Designing a small binder for a DUF1874 protein

The target was a DUF1874 domain-containing protein from Bacillales.

Target sequence: MKLALLNSLVMTGAGSYRAKELTLMEAKCLVRAYARVGDVESYIGHASTAIFLSSLLGIPVTVNRQRFRQHRNQPVVCFKLYDRVPEHKELHVQDLKTSAYAFFLLQKIE

Starting binder sequence: MIVTVTPAPDGRLAVSVYLDDGTPLPDNPKDARKASRILTFRVYPDDEAYADGDDEDYTEYEVNPETGEFREVPR

Here is the predicted structure of the unmutated complex.
Amino acid sequence: MKLALLNSLVMTGAGSYRAKELTLMEAKCLVRAYARVGDVESYIGHASTAIFLSSLLGIPVTVNRQRFRQHRNQPVVCFKLYDRVPEHKELHVQDLKTSAYAFFLLQKIE
Amino acid sequence: MIVTVTPAPDGRLAVSVYLDDGTPLPDNPKDARKASRILTFRVYPDDEAYADGDDEDYTEYEVNPETGEFREVPR
Repeated sequence: MKLALLNSLVMTGAGSYRAKELTLMEAKCLVRAYARVGDVESYIGHASTAIFLSSLLGIPVTVNRQRFRQHRNQPVVCFKLYDRVPEHKELHVQDLKTSAYAFFLLQKIE
Repeated sequence: MIVTVTPAPDGRLAVSVYLDDGTPLPDNPKDARKASRILTFRVYPDDEAYADGDDEDYTEYEVNPETGEFREVPR
């Protein structure tokens, strides 16, 4: 089963969902484990986000503007960037505080 | 955090939020804007959605980490 990488915390349809916040290290370890066997599927629709996530996670993240279907028990890693990045500044991973973004593990459990 | 999404009699989706230990979070519209970081999530009625969420039919919710409460965000 492939890990889905999303740029928002999304729940599709009726069911039960577990969302757990991940540290950067937890998200990196999980995503890289799936990437090692080619099982990461990107649903990132913007190139700037894909470039940023590639740097944060240490894997290539592609742009893929398509609809996401959430499967039961599929691991879904959601990225959320909060609106705290200084204006007119080039976005660098080393310049972001951990409070500027979050990762979540989302699973449809029913 | 556990989120349950169920059909409601009015044809909309009813959303409930629970802590991992099963404690329900109250549905309260109190001021979520005071929190330094608000957790948001989107619920789509169909089993497919865009992750970037342009003009899709969804309901958005905010979870206030300071109060432990959630509310639907008006669109």

Every structure and outcome here was computed, and nothing rests on a binding measurement.

With P45A+E48D in place, the binder appeared in the prediction to match the starting design, which remained the current lead. Binder position 45 only grazed target G13, as either proline or alanine. At position 48, the shorter aspartate kept glutamate's salt bridges to target R67 and R69, so either acid seemed to suit these arginines.

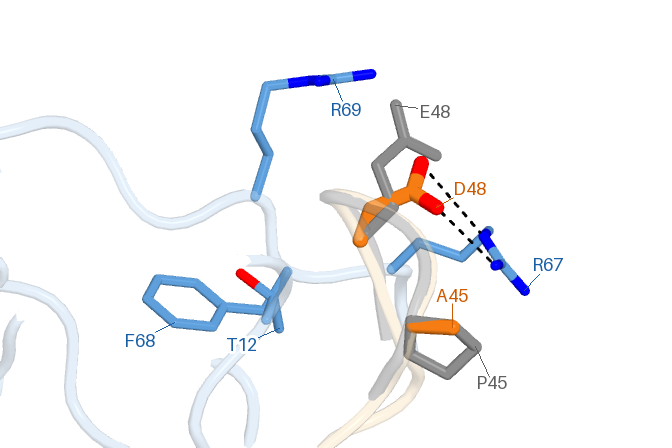
E48D+P45A near target T12, R67, F68 and R69, with old side chains in gray, new ones in orange and target residues in blue. Throughout, dashed lines are the polar contacts of just the one model drawn; only those that persist from model to model count as bonds in the text.

Consider T4V+Y50A. Relative to the current lead, predicted affinity was neither raised nor lowered, and the pair was set aside. Position 4, on the binder's first strand, only brushed target G15 and S16 either way. Alanine 50 gave up most of the tyrosine's packing against target Q66 and R67, and neighboring contacts went too, so the ring was apparently dispensable here.

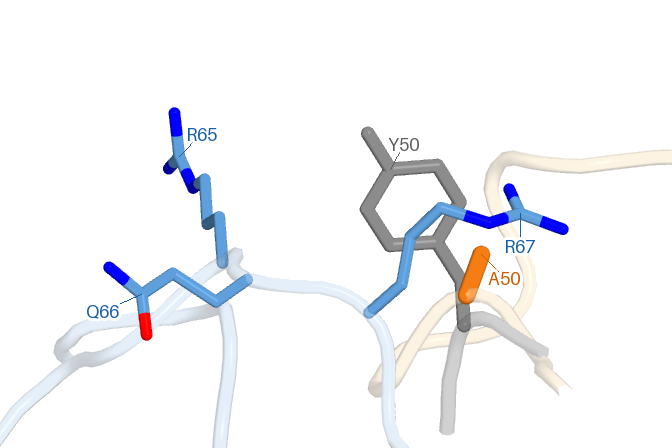
Y50A beside target R65, Q66 and R67.

Following Y44S, the binder was predicted to hold the target as strongly as before, and the lead stood. Serine lost the tyrosine's packing on target V10 but kept the backbone hydrogen bonds to M11 and G13, which need no particular side chain. Binder R42 now leaned on target V10, perhaps making up the difference.

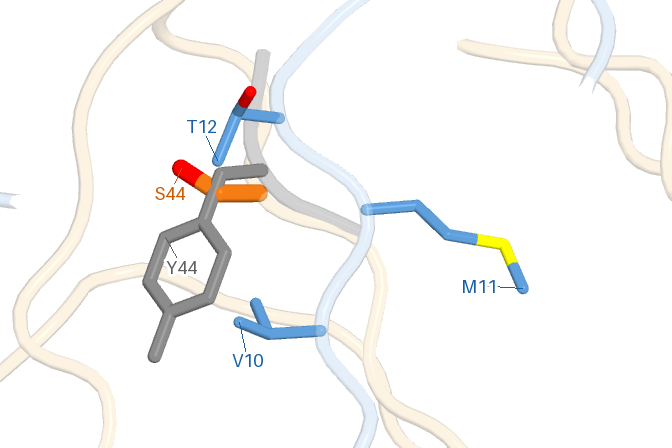
Y44S with target V10, M11 and T12.

Once V43H+D52H was in the sequence, computed affinity was lower, and the variant was dropped. Histidine 43 still packed on target M11 and added a hydrogen bond to the backbone of G13. Histidine 52 lay against target G45 and R65, without the aspartate's hydrogen bonds to N7 and the G45 backbone. Crowding at either site might have been responsible, but the two replacements were not separated.

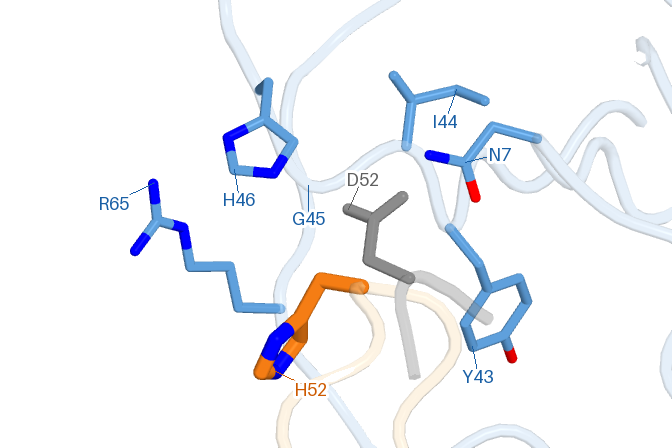
D52H among target N7, G45, H46 and R65.

According to the prediction, the D46T+D47E variant bound better than the current lead, and it took over. Both binder loop positions kept their contacts: 46 its backbone hydrogen bond to target G13, and 47 its backbone hydrogen bond to T12 and salt bridge to R69. Elsewhere, binder D54 actually lost a salt bridge to target R65, so the contacts did not explain the gain.

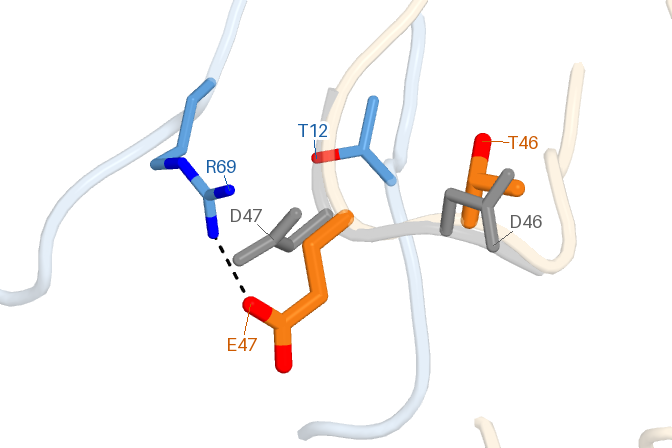
D47E+D46T next to target T12 and R69.

With E47D in place, the modelled binder appeared to equal the current lead, which kept its glutamate. Either acid reached target R69 and held the backbone bond to T12. Because this undid half of the previous pair at no clear cost, we could infer that threonine 46 was the more useful half, perhaps by easing repulsion within an acidic stretch of the binder.

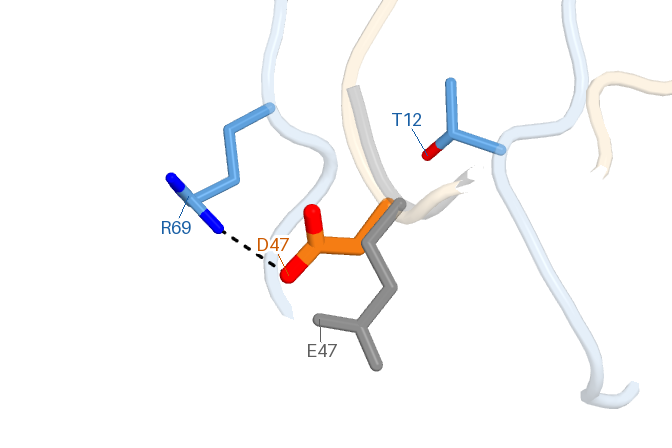
E47D with target T12 and R69.

Take F41N+Y50E. Expected affinity fell below that of the current lead, and neither replacement was kept. On the binder's third strand, F41 had covered the hydrophobic target residues L9 and M11, whereas the small, polar asparagine reached only L9. Glutamate 50 retained only target R65 from the tyrosine's packing on R65, Q66 and R67. Since alanine had been tolerated at 50, position 41 was the likelier cause, though it was not tested alone.

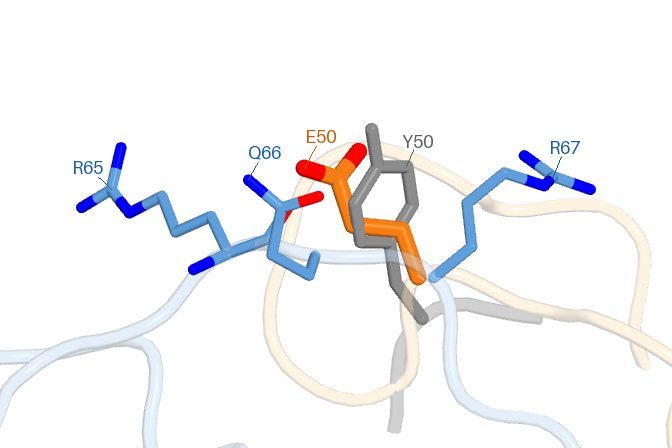
Y50E alongside target R65, Q66 and R67.

Following D31P, the binder was predicted to bind more strongly, and this became the current lead. Neither residue at this loop position made lasting contact with the target, and binder T40 lost its hydrogen bond to target K80. Proline restricts the backbone and may have steadied the loop, but the contacts offered no explanation.

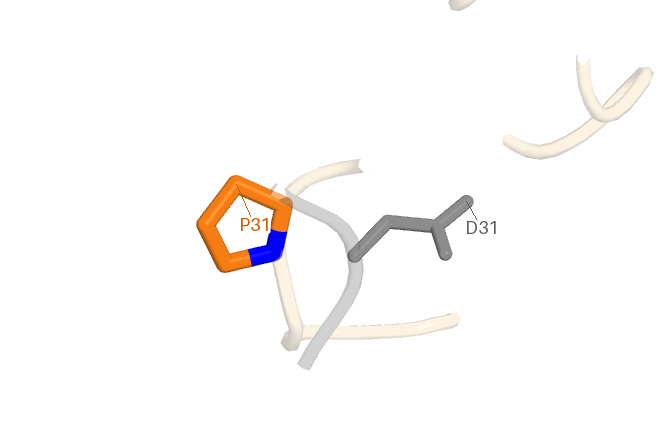
D31P, with no target residue close enough to be drawn.

Once E47P+E48D was introduced, modelled affinity was lower, so the lead was unchanged. Proline 47 kept the backbone bond to target T12 but, having no charge, could only rest against R69 where glutamate had formed a salt bridge. Aspartate 48 still paired with target R67 and R69. Farther away, binder R37 lost a hydrogen bond to the backbone of target Y101, leaving the cause uncertain.

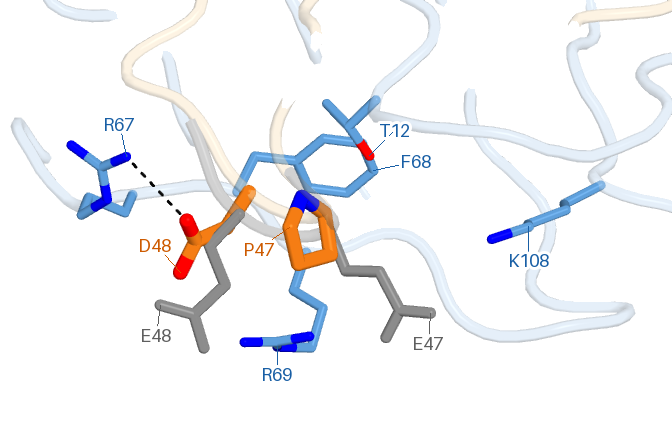
E48D+E47P near target T12, R67, R69 and K108.

According to the prediction, the D27R+G68E variant bound more tightly than the current lead, and both replacements were carried forward. Neither binder position touched the target consistently, before or after. Binder E47 did gain a salt bridge to target K108, so the effect may have been indirect, and neither replacement could be credited alone.

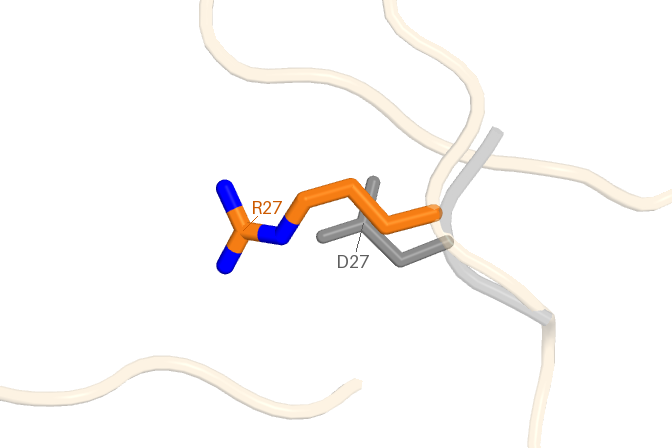
D27R, with no target residue within drawing range.

With M1V in place, the binder appeared in the calculation to underperform the current lead, and methionine stayed. The backbone hydrogen bond to target A19 survived at the start of the first strand. Elsewhere, binder R37 came away from target Y82 while new hydrogen bonds formed nearby. The shorter, branched valine may have shifted this end of the interface, although its own contact did not account for the loss.

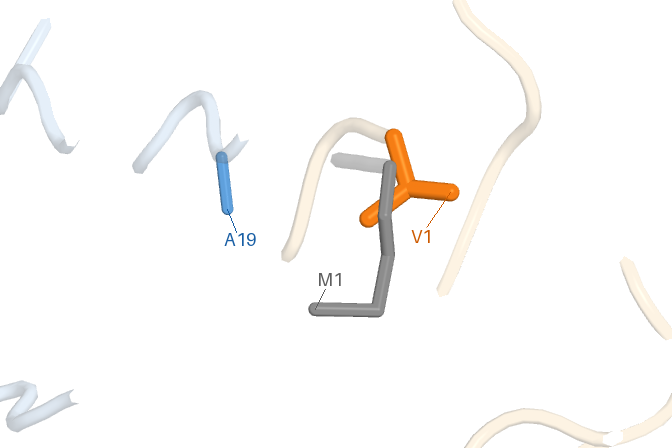
M1V beside target A19.

Consider P7H. Computed affinity was neither above nor below that of the current lead, and proline was retained. Histidine packed against target A14, which the proline had been only skimming. Extra contact with so small a side chain apparently added little.

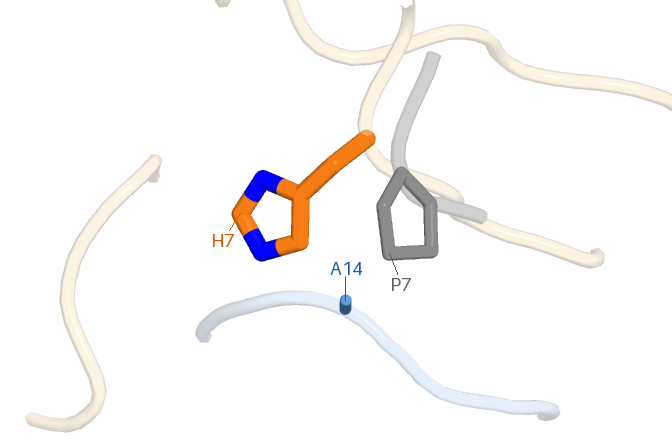
P7H beside target A14.

Following E47P+E48D, now made on the newer lead, the binder was predicted to bind about as strongly as before, and the pair was not adopted. Proline 47 gave up salt bridges to target R69 and K108 but made a backbone hydrogen bond to T12. Aspartate 48 shifted that position's salt bridge from target R69 to R67. The same pair had fared worse earlier, so its effect seemed to depend on the surrounding sequence, and a charge at 47 was not always needed.

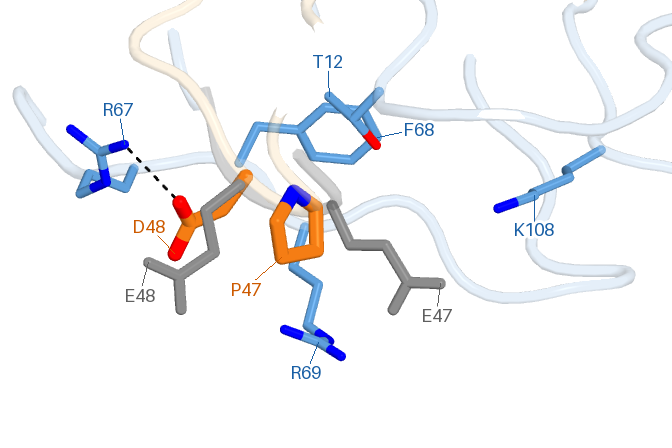
E48D+E47P with target T12, R67, R69 and K108.

Once Y50W+D52S was in the sequence, expected affinity was essentially unchanged, and the lead stayed. Tryptophan only grazed target Q66 and R67, where tyrosine had packed along R65 as well. Serine 52 lost the aspartate's hydrogen bond to the backbone of target G45 and found no regular partner. That bond therefore seemed expendable, and its loss alone was unlikely to explain the earlier histidine result.

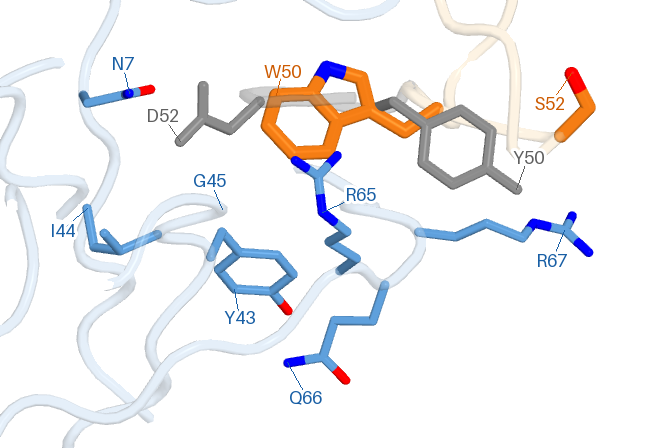
Y50W+D52S near target N7, G45, R65, Q66 and R67.

According to the prediction, the M1V+F41V variant bound worse than the current lead, and it was discarded. Valine 1 kept the backbone bond to target A19, and valine 41, still hydrophobic, packed on L9 and M11 as phenylalanine had. Binder R37 again left target Y82, and binder E47 parted from target K108. Since M1V was unfavorable by itself, this said little about valine at 41.

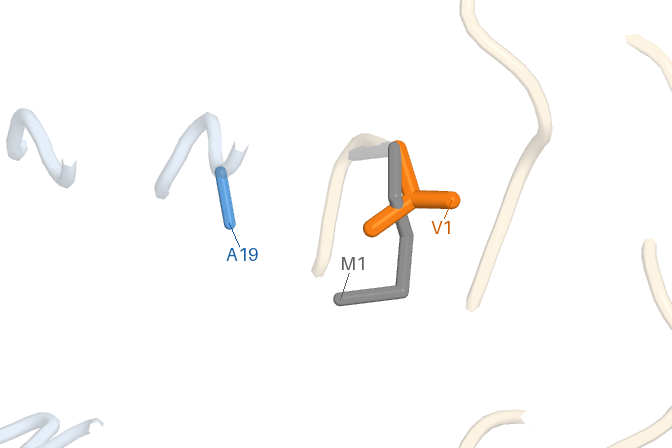
M1V next to target A19.

With R37Y+R42K in place, the modelled binder appeared to fall short of the current lead, which was kept. Tyrosine 37 still packed on target Y82 but lost the arginine's salt bridge to E21 and hydrogen bond to the backbone of S99. Lysine 42 preserved the backbone bonds to target L9 and M11. That suggested position 37 as the cause, although binder D52 also let go of target G45 and neither replacement was isolated.

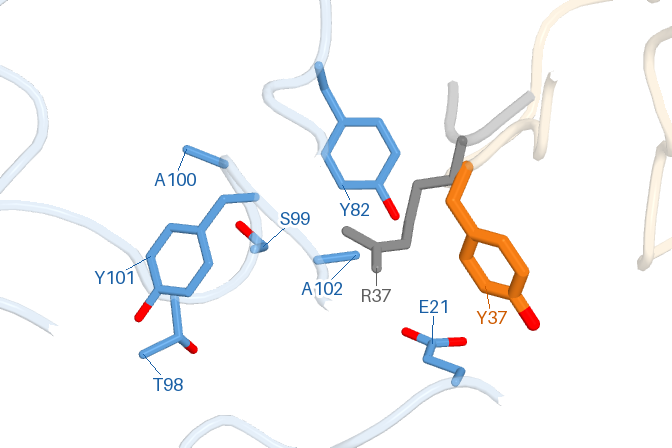
R37Y among target E21, Y82, S99 and Y101.

The best design overall carried D27R+D31P+D46T+D47E+G68E. It was predicted to bind far better than the starting design, with a confidently modelled interface.

Final binder sequence: MIVTVTPAPDGRLAVSVYLDDGTPLPRNPKPARKASRILTFRVYPTEEAYADGDDEDYTEYEVNPETEEFREVPR

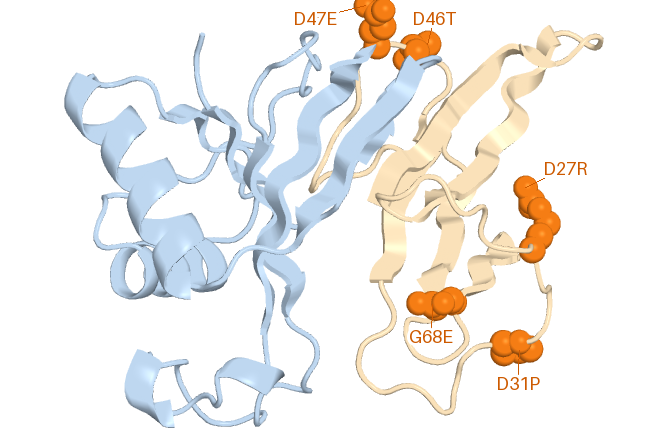
The whole final complex, with the target in pale blue, the binder in pale orange and side chains that differ from the start as orange spheres.

So what did this target want? The predictions favored a binder that paired backbone to backbone with it, using positions 1, 3 and 5 against target A19, Y17 and G15, and positions 42, 44 and 46 against L9, M11 and G13. Hydrophobic side chains at binder positions 3, 39 and 41 covered target L9, M11 and F104, though only 41 was varied. Arginine at 37 suited target E21 and Y82. Acids at 47 and 48 complemented the target's basic patch around R69, with their length mattering little, and threonine appeared preferable to aspartate at 46.

The predictions were tolerant at binder positions 4, 7, 44 and 45, and accepted alanine or tryptophan at 50. They favored proline at 31 and the pairing of arginine 27 with glutamate 68, all outside direct contact. The clearest thing to avoid was valine in place of methionine 1. On the weaker evidence of paired replacements, they also argued against a polar residue at 41, histidines at 43 and 52 together, and giving up the arginine at 37.